# Mutating a nanobody against an ester cyclase

The target is an ester cyclase from Deinococcus malanensis.

Target sequence: MTGTLEQTQSMATREFMGRYAQALQGPKTPERLNELIADDTLLRHIAEAEAALPGYTIDVEDLVIEGSKAVLRGRLCGVQRGEFHGVPPTGREVNVPIFVMYDVQNGRITRHWMMLDTLAMMQQLGVVSA

Starting nanobody (numbered sequentially, not by an antibody scheme): QVQLVESGGGLVQPGGSLRLSCAASGFTIDDYIVAWFRQAPGKEREGVSWLFVDEGTTTYVDSVKDRFTISRHNANNTVYLQMNMLKPEDTAIYYCAAFPSYYSSSSDEESSYWGQGTQVTVSS

The predicted pose of the binder on its target:
């Protein structure tokens, strides 16, 4: 019984993460994002990333699911056309590793924990030597 | 409580020098990028210089390269901006900011810190 409920919850989380990953490949409108995300901080971070890297994608490499938690391992990909950490637009491509853990409740993300290599990004933007 | 406090601004004649300080309290800067920004009247804030504290790597925008030097003094959790050969175009409020070297965020945490700014005025 308990194991069956956990399996059902993990399947629902995996199905949700499939929809979320697909949304990250396309336009990130407030209407789309608000259907998937209840975490206001995550919404703000996505808006900031979109401003710096319009049309960026998260290319998913691995997805680990347990119950209502998901860990996404992937790559953040885009072209810098807006300001990032004071760096004016460079027009350069970035492709950096990203890890994000999510809590998923009631078909929406309620919390997140994200790590991204800012040094690698700044090197790709040509601000810092490799 | 976490703070960044800038100091060292002032009035200086063209060609002069100033040294700005950014003192961090409530955290250690070891795992941060510490950066200087400036905002001139009527203009948008712009980045000036970056120090990747742990690695020791520095970089600068072209307009200040060879005139400004960003550095750290390990003993006092402070980052400096040495500004030489100052020009009227360098007149601005200078801000210090700290960003984690690995961009991390969560639903409950701030990811960056900013100081209050210090005025630099270069005029005859």
């Amino acid at each position: 019984m308990t194991g069956t409920l956990e399996q059902t919850q993990s399947m629902a989380t995996r199905e949700f993460m499939g929809r979320y990953a697909q949304a990250l490949q396309g336009p990130k409108t407030p209407e789309r994002l608000n259907e998937l995300i209840a975490d206001d901080t995550l919404l703000r971070h996505i808006a900031e990333a979109e401003a710096a890297l319009p049309g960026y994608t998260i290319d998913v490499e691995d997805l680990v699911i347990e119950g209502s938690k998901a860990v996404l391992r992937g790559r953040l990909c885009g072209v810098q056309r807006g300001e990032f950490h004071g760096v004016p637009p460079t027009g350069r491509e970035v492709n950096v590793p990203i890890f994000v853990m999510y809590d998923v409740q009631n078909g929406r993300i309620t919390r997140h924990w994200m790590m991204l290599d800012t040094l690698a990004m700044m090197q790709q933007l040509g601000v810092v030597s490799a | 409580q976490v703070q960044l406090v800038e100091s060292g601004g002032g009035l200086v004649q063209p060609g002069g020098s100033l040294r700005l300080s950014c003192a961090a309290s409530g955290f250690t800067i070891d795992d941060y990028i510490v950066a200087w920004f400036r905002q001139a009247p009527g203009k948008e804030r712009e980045g000036v210089s970056w120090l990747f504290v742990d690695e020791g790597t520095t970089t600068y925008v072209d307009s200040v390269k060879d005139r400004f030097t960003i550095s750290r003094h390990n003993a006092n959790n402070t980052v400096y901006l040495q500004m030489n050969m100052l020009k009227p175009e360098d007149t601005a409020i200078y801000y210090c900011a700290a960003f984690p070297s690995y961009y991390s965020s969560s639903s409950d945490e701030e990811s960056s810190y900013w100081g209050q700014g210090t005025q630099v005025t270069v005029s005859s």

All structures and binding outcomes here are computed predictions, not measurements.

## Mutant 1

Q: Is the nanobody predicted to bind less well than the starting design after mutating Pro100 to Asp?

A: Yes, weaker binding is predicted, so the start remains the working design. Pro100, in the binder's CDR3 loop, only grazes target Thr118, and the mutant cannot be placed reliably on the target. Proline restricts the backbone, so it may matter more for loop shape than for contact.

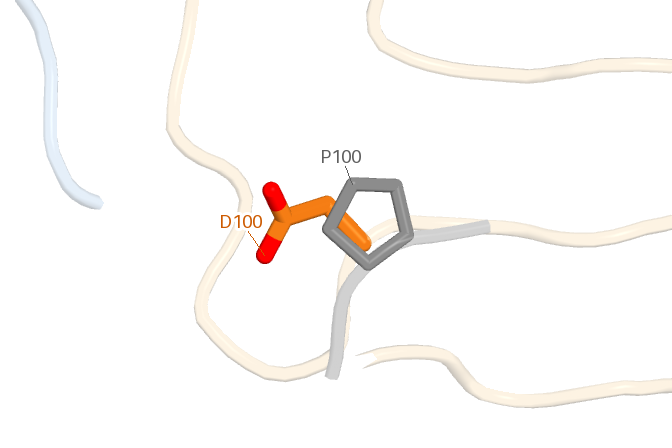
Pro100 to Asp, old side chain gray and new orange; target residues, blue in these close-ups, are too distant to appear here. The close-ups each come from a single predicted structure, whose polar contacts are dashed; only those that persist from model to model count as bonds in the text.

## Mutant 2

Q: Any predicted benefit from Thr57 to Ser, Tyr103 to Asn and Ser106 to Val?

A: None; the set is a predicted liability and is dropped. In the working design, CDR2's Thr57 touches target Val128. In CDR3, Tyr103 lies against target Met114 and Leu116 and makes backbone hydrogen bonds to Leu116 and Thr118, while Ser106 meets target Trp113. The mutant has no dependable pose, and no single mutation can be blamed.

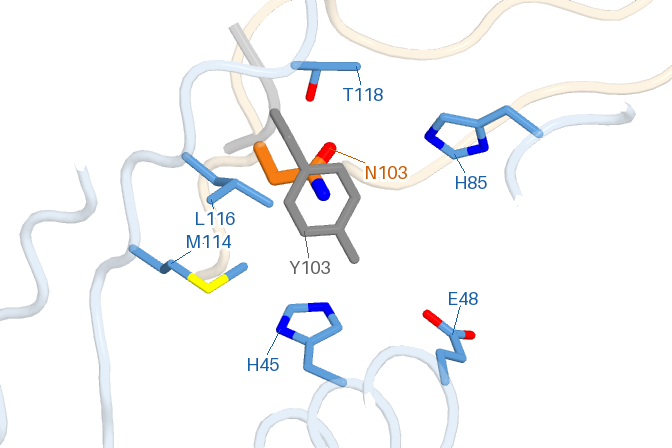
Tyr103 to Asn, with target His45, Glu48, His85, Met114, Leu116 and Thr118.

## Mutant 3

Q: True or false: with Thr59 to Ile, Ser104 to Met and Asp108 to Gln, predicted binding is weaker than the working design's.

A: True, it is predicted to be weaker, and the set is discarded. CDR2's Thr59 hydrogen-bonds to the backbone of target Val127, which isoleucine's side chain cannot do. In CDR3, glutamine removes the charge behind Asp108's salt bridge to target Arg111, and Ser104 only brushes target Met114 and Met115. Either lost bond could matter, but the mutant's placement is too uncertain to tell.

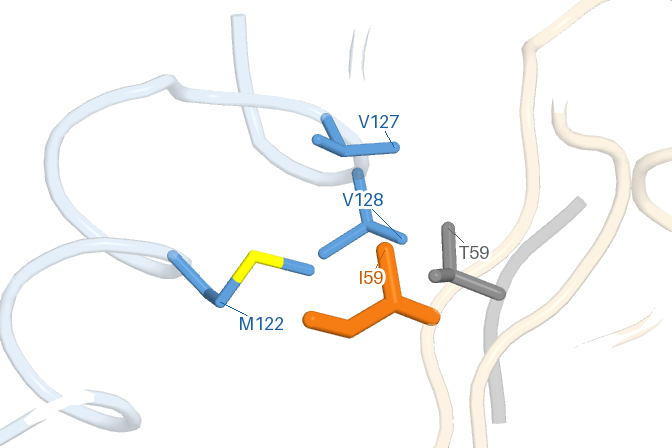
Thr59 to Ile, with target Met122, Val127 and Val128.

## Mutant 4

Q: Is the nanobody a worse predicted binder after Phe99 to Thr, Ser107 to Tyr and Asp108 to Glu?

A: Yes, it is predicted to bind worse, so the working design stands. All three sit in CDR3. Phe99 rests on target His85, Ser107 hydrogen-bonds with target Asp39, Thr41 and His112, and Asp108 pairs with target Arg111. Tyrosine may be too bulky for serine's polar niche, though no trustworthy pose emerges to check this.

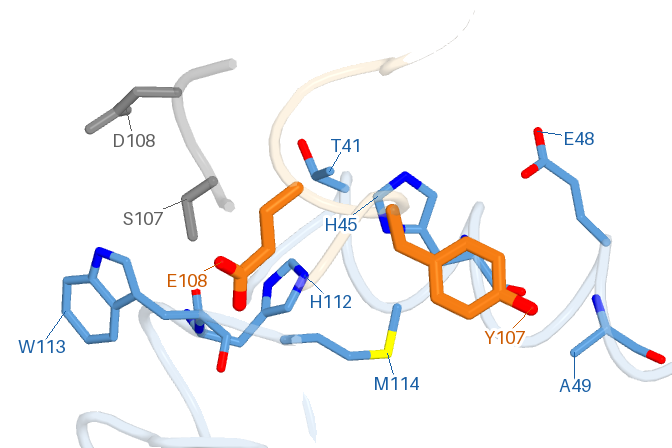
Ser107 to Tyr and Asp108 to Glu, overlaid on the earlier pose near target Thr41, His45, His112 and Trp113.

## Mutant 5

Q: Does predicted binding rise after Glu109 to Leu?

A: Yes, it rises in the prediction, and this becomes the working design. Neither side chain at this CDR3 position contacts the target consistently, but the pose shifts. Framework Arg45 gains a salt bridge to target Glu83, and binder Tyr103 gains hydrogen bonds to target His85 and Met114, while binder Ser105 loses its bonds to target His45 and Met114. The benefit seems indirect, perhaps from removing a charge and letting the loop resettle.

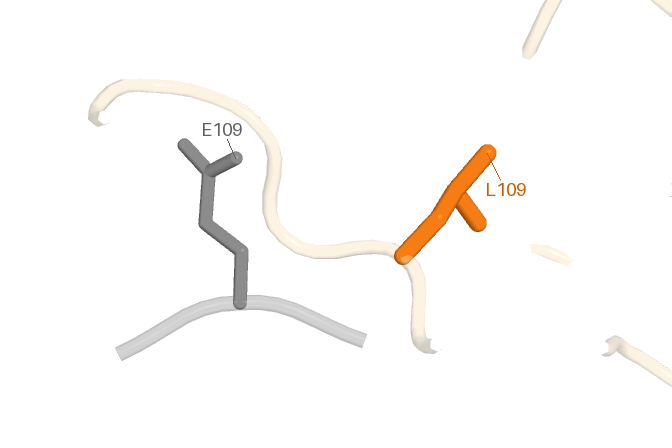
Glu109 to Leu, with the old binder overlaid on the new pose and no target residue close enough to draw.

## Mutant 6

Q: Where does Pro100 to Gln stand relative to the working design in predicted binding?

A: Far behind, so proline stays. Binder Pro100 now just skims target His85, and the mutant finds no reliable pose. Both a charged and a neutral replacement have fared badly, which suggests that the proline ring helps organize CDR3.

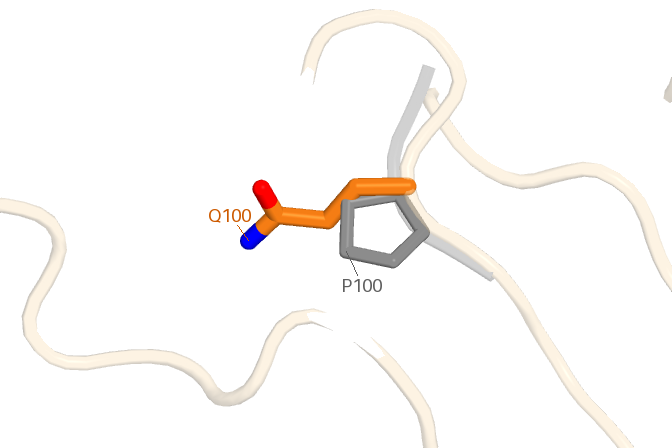
Pro100 to Gln, overlaid on the earlier pose, with no target residue near enough to show.

## Mutant 7

Q: Is the Phe52 to Met mutant predicted to bind less well than the working design?

A: No, comparable binding is predicted, and the working design is unchanged. CDR2's Phe52 leans on Thr118 and Leu119 of a target helix, whereas methionine makes no lasting contact. The pose shifts, bringing binder Trp50 against target Leu119 and framework Phe37 and Gly47 to target Val127, while the salt bridge to target Glu83 disappears. Gains and losses may cancel.

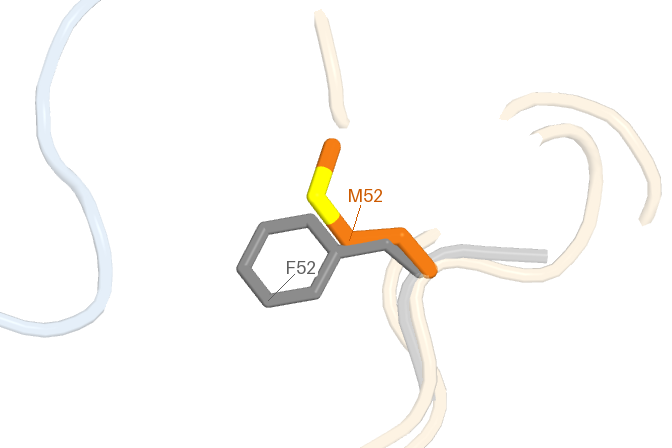
Phe52 to Met, with the old binder overlaid on the new pose and no target residue within drawing range.

## Mutant 8

Q: Any predicted benefit from Tyr103 to Ile?

A: None. It is a predicted liability and is not kept. Binder Tyr103 nestles against target His45 and Met114, hydrogen-bonds to target His85 and pairs its backbone with Met114. The mutant cannot be positioned with confidence. Isoleucine has no hydroxyl and branches close to the backbone, either of which might disturb this bonding.

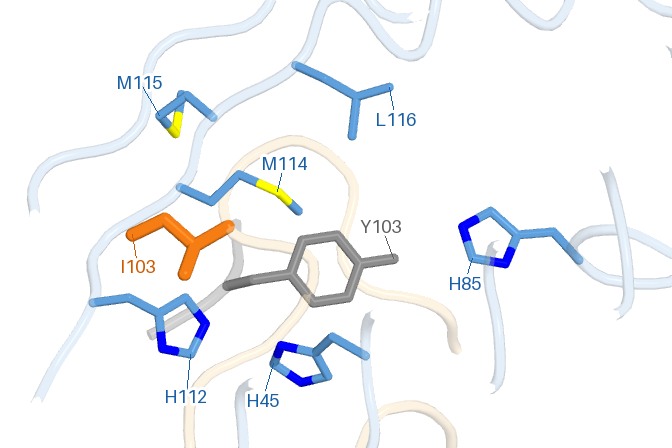
Tyr103 to Ile, overlaid on the earlier pose near target His45, His85, Met114 and Leu116.

## Mutant 9

Q: True or false: Phe99 to Leu, Ser101 to Asp and Asp108 to Gly together weaken predicted binding.

A: False; predicted binding is tighter, and all three CDR3 mutations carry forward. Leu99 keeps phenylalanine's contact with target His85. Binder position 101 trades a light touch on target Met115 for one on Thr118, and position 108 has no stable contact before or after.

The pose moves again. Binder Gly47 and Trp50 engage target Gly86, binder Glu55 reaches target Leu119, and binder Ile33 leaves target Thr118. The repositioning may explain the gain, but the credit cannot be divided.

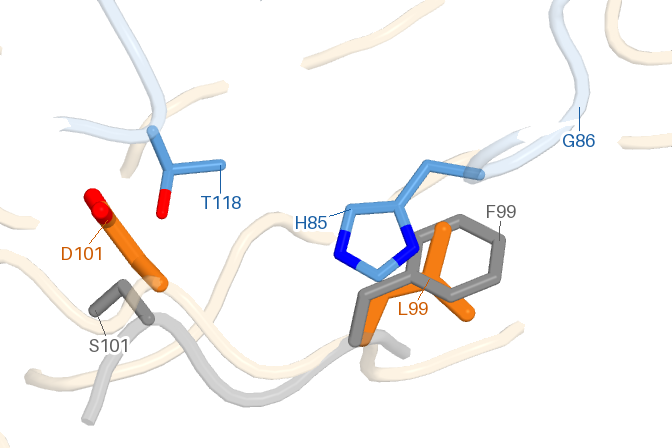
Phe99 to Leu and Ser101 to Asp, with target His85, Gly86 and Thr118.

## Mutant 10

Q: Is the nanobody a worse predicted binder after Tyr103 to Ser?

A: No, it is predicted to bind better, and serine joins the working design. In the current pose, binder Tyr103's only steady contact is a backbone hydrogen bond with target Leu116. Serine keeps it and adds bonds to the backbone of target Leu116, Thr118 and Leu119. Binder Tyr102 also gains a hydrogen bond to target His45.

A short side chain with a hydroxyl seems suited to the spot where the target's strand gives way to a helix. Isoleucine, tried in an earlier pose, offers no such donor.

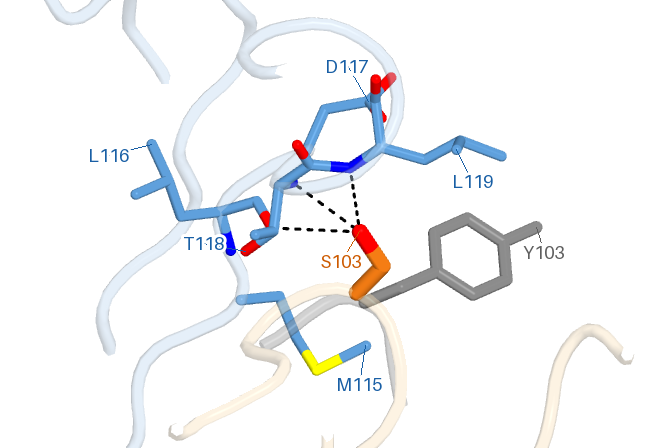
Tyr103 to Ser, with target Met115, Leu116, Asp117, Thr118 and Leu119.

## Mutant 11

Q: Does predicted binding rise after Phe52 to Ile, Thr59 to Tyr and Leu109 to Gly?

A: No, the prediction falls sharply, and none is kept. Binder Phe52 covers a largely hydrophobic patch of target Thr118, Leu119, Met122 and Val128. Binder Thr59 bonds to target Val127 and touches Val128, while binder Leu109 grazes target Thr41 and Arg44. Reshaping both CDR2 side chains may spoil their fit, but the mutant yields no credible pose and the effects are entangled.

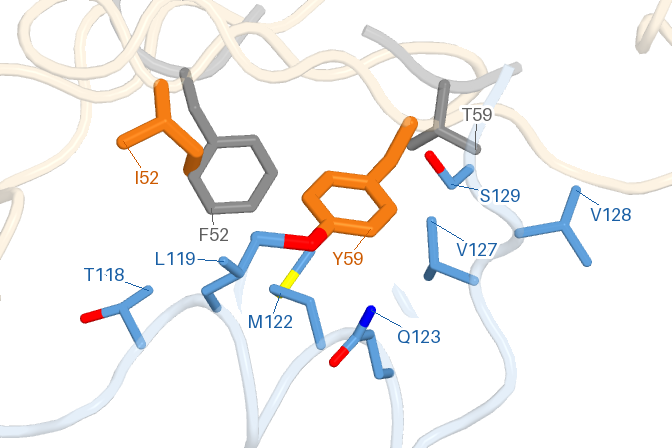
Thr59 to Tyr and Phe52 to Ile, with target Thr118, Leu119, Met122, Val127 and Val128.

## Mutant 12

Q: Where does Ser106 to Thr stand relative to the working design in predicted binding?

A: About level, so it is not adopted. Binder Ser106 touches target Met115, and threonine, with its extra methyl, reaches Met114 too. Elsewhere, binder Glu55 gains contact with target Leu119 as binder Phe52 loses target Thr118. The strand appears to accept either small side chain.

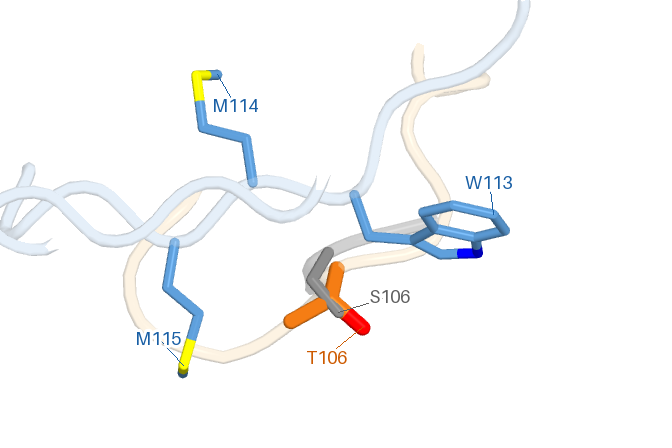
Ser106 to Thr, with target Trp113, Met114 and Met115.

## Mutant 13

Q: Is the nanobody predicted to bind less well after Glu55 to His, Ser104 to Val and Ser106 to Thr?

A: No; better binding is predicted, and this becomes the working design. CDR2's Glu55 has no regular partner, whereas histidine settles against target Leu119, plausibly because a ring suits leucine better than a carboxylate does. Binder Val104 gives up serine's faint contact with target Met115, and binder Thr106 again spans both methionines. Binder Ser103 loses its bond to Leu119.

Thr106 alone made little difference, so the gain probably involves His55, Val104 or the combination.

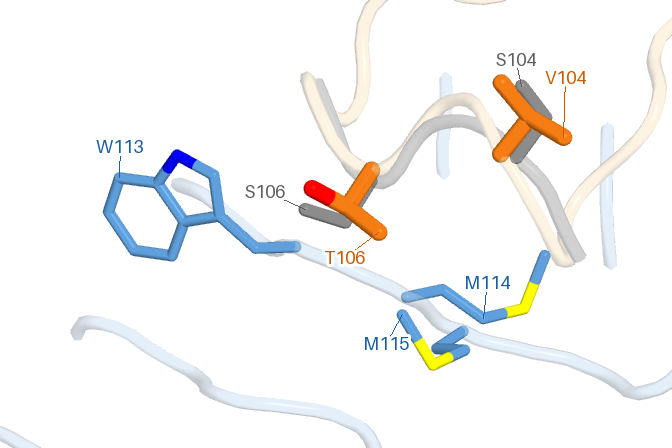
Ser106 to Thr and Ser104 to Val, with target Trp113, Met114 and Met115.

## Mutant 14

Q: Any predicted benefit from Trp50 to Ala, Thr59 to Tyr and Ser107 to Ile?

A: None; the set is a large predicted liability and is dropped. CDR2's Trp50 hydrogen-bonds to the backbone of target His85 and lies against Gly86, Met122 and Val127, a reach alanine cannot match. Binder Thr59 bonds to target Val127, and binder Ser107's backbone to target Arg111. The mutant has no convincing pose. Losing tryptophan is a plausible cause, though it is not tested alone.

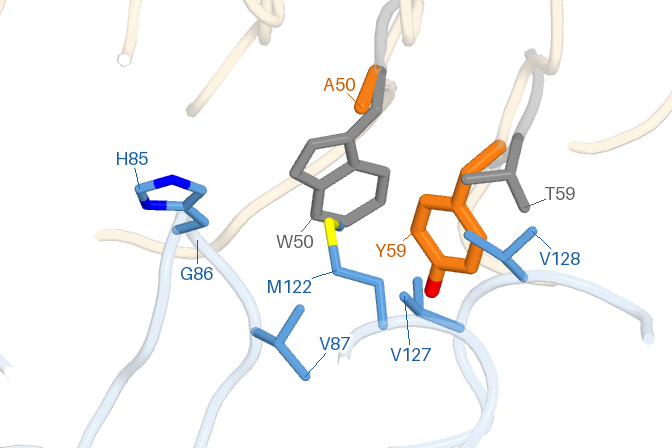
Thr59 to Tyr and Trp50 to Ala, overlaid on the earlier pose near target His85, Gly86, Met122 and Val127.

## Mutant 15

Q: True or false: Thr59 to Lys, Leu99 to Tyr and Asp101 to Leu together weaken predicted binding.

A: True, predicted binding is much weaker, and the working design stays. Lysine puts a long, charged side chain where binder Thr59 fits against target Val127 and Val128. Binder Leu99 contacts target His85, and binder Asp101 brushes target Thr118. The mutant's placement is again uncertain. Every mutant replacing Thr59 has lost ground, although each carried other mutations too.

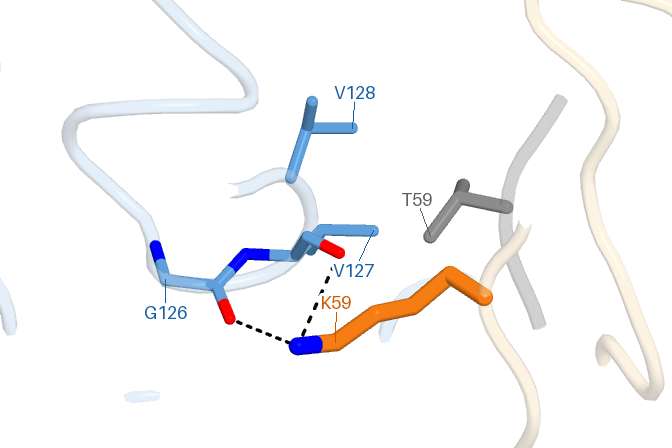
Thr59 to Lys, with target Gly126, Val127 and Val128.

## Mutant 16

Q: Is the nanobody a worse predicted binder after Ile33 to Val?

A: Yes, it is predicted to bind worse, so isoleucine stays. CDR1's Ile33 lightly touches target His85, Thr118 and Met122, while the shorter valine reaches only Thr118. Binder Phe52 picks up Thr118 but loses target Val128, and binder His55 leaves target Leu119. Isoleucine's extra carbon may help keep CDR2 in position.

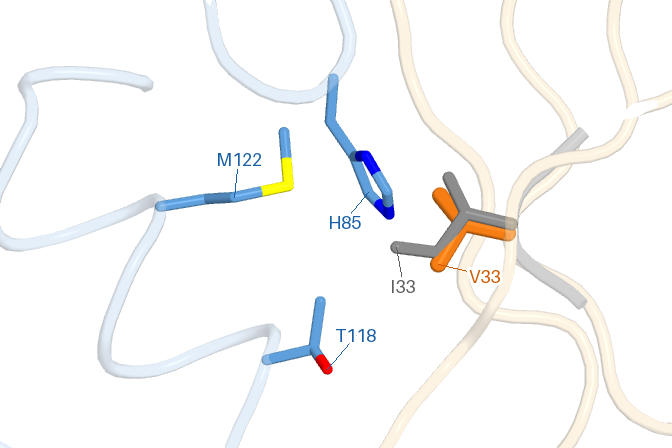
Ile33 to Val, with target His85, Thr118 and Met122.

## Mutant 17

Q: Does predicted binding rise after Ile33 to Val, Ser103 to Asn and Gly108 to Val?

A: No, the prediction drops steeply, and the set is discarded. Binder Val33 brings the same CDR2 losses as before. Binder Asn103 keeps the backbone bond to target Leu116 and adds contact with Asp117. Binder Val108 loses glycine's light contacts with target Thr41, His112 and Trp113, and binder Thr106 slips off target Met114. The drop exceeds that of Val33 alone, suggesting that one or both larger CDR3 side chains add to the cost.

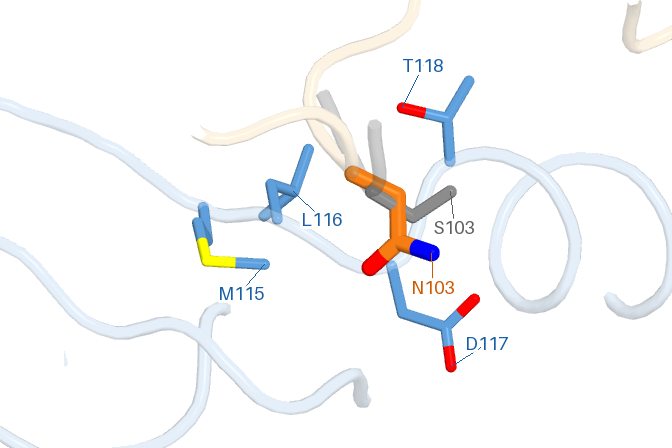
Ser103 to Asn, with target Met115, Leu116, Asp117 and Thr118.

## Mutant 18

Q: Where does Leu109 to Phe stand relative to the working design in predicted binding?

A: Behind it, so leucine remains. Binder Leu109 grazes target Thr41, whereas phenylalanine holds no contact, and neighboring Glu110 loses its backbone hydrogen bond to target His45. The larger ring may nudge this stretch of CDR3 out of place.

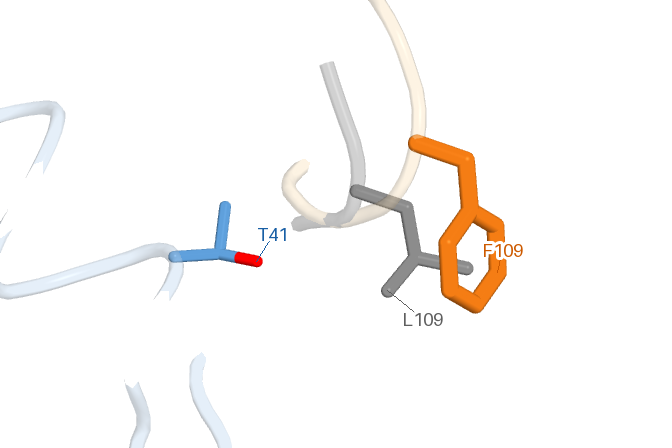
Leu109 to Phe, with target Thr41.

## The best design and what the target wants

Mutant 13 is the best overall, with a confidently modelled interface and far better predicted binding than the start. It carries Glu55 to His, Phe99 to Leu, Ser101 to Asp, Tyr103 to Ser, Ser104 to Val, Ser106 to Thr, Asp108 to Gly and Glu109 to Leu.

Final sequence: QVQLVESGGGLVQPGGSLRLSCAASGFTIDDYIVAWFRQAPGKEREGVSWLFVDHGTTTYVDSVKDRFTISRHNANNTVYLQMNMLKPEDTAIYYCAALPDYSVSTSGLESSYWGQGTQVTVSS

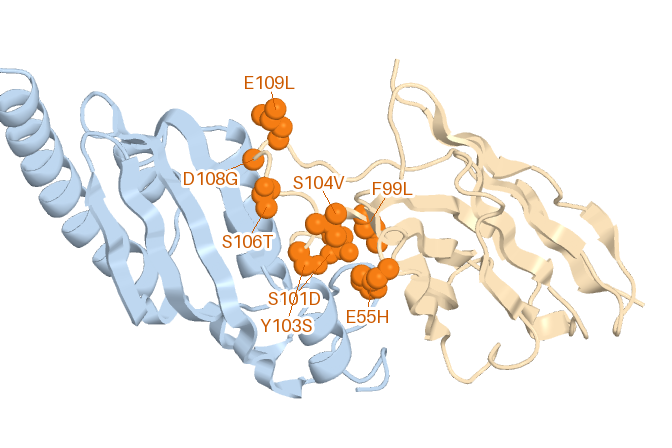
The final complex, target pale blue and binder pale orange, with side chains that differ from the start as orange spheres.

The predictions favor hydrophobic cover over target Leu119, Met122, Val127 and Val128. The binder supplies it with rings at Trp50, Phe52 and His55, although methionine was tolerated at 52 in an earlier pose. Compact Thr59 adds a hydrogen bond to target Val127, and Ile33 appears to support the arrangement. Binder Gly47, Trp50, Leu99 and Pro100 hold the target's His85 and Gly86 loop.

Along the target strand from Arg111 to Leu116, the predictions favor backbone hydrogen bonding and mostly small side chains. Binder Tyr102 provides the bulk, with serine at 103, serine or threonine at 106, and Ser107 beyond it. Binder Glu110 and Ser111 reach the target helix bearing Arg44 and His45. At binder position 109, leucine does better than glutamate or phenylalanine, apparently through its effect on the loop.

The predictions argue against replacing the binder's Pro100, shortening Ile33 or putting isoleucine at 103. More tentatively, since these mutations come only in combinations, they disfavor shrinking Trp50, replacing Thr59, and adding bulk at Ser107 or Gly108.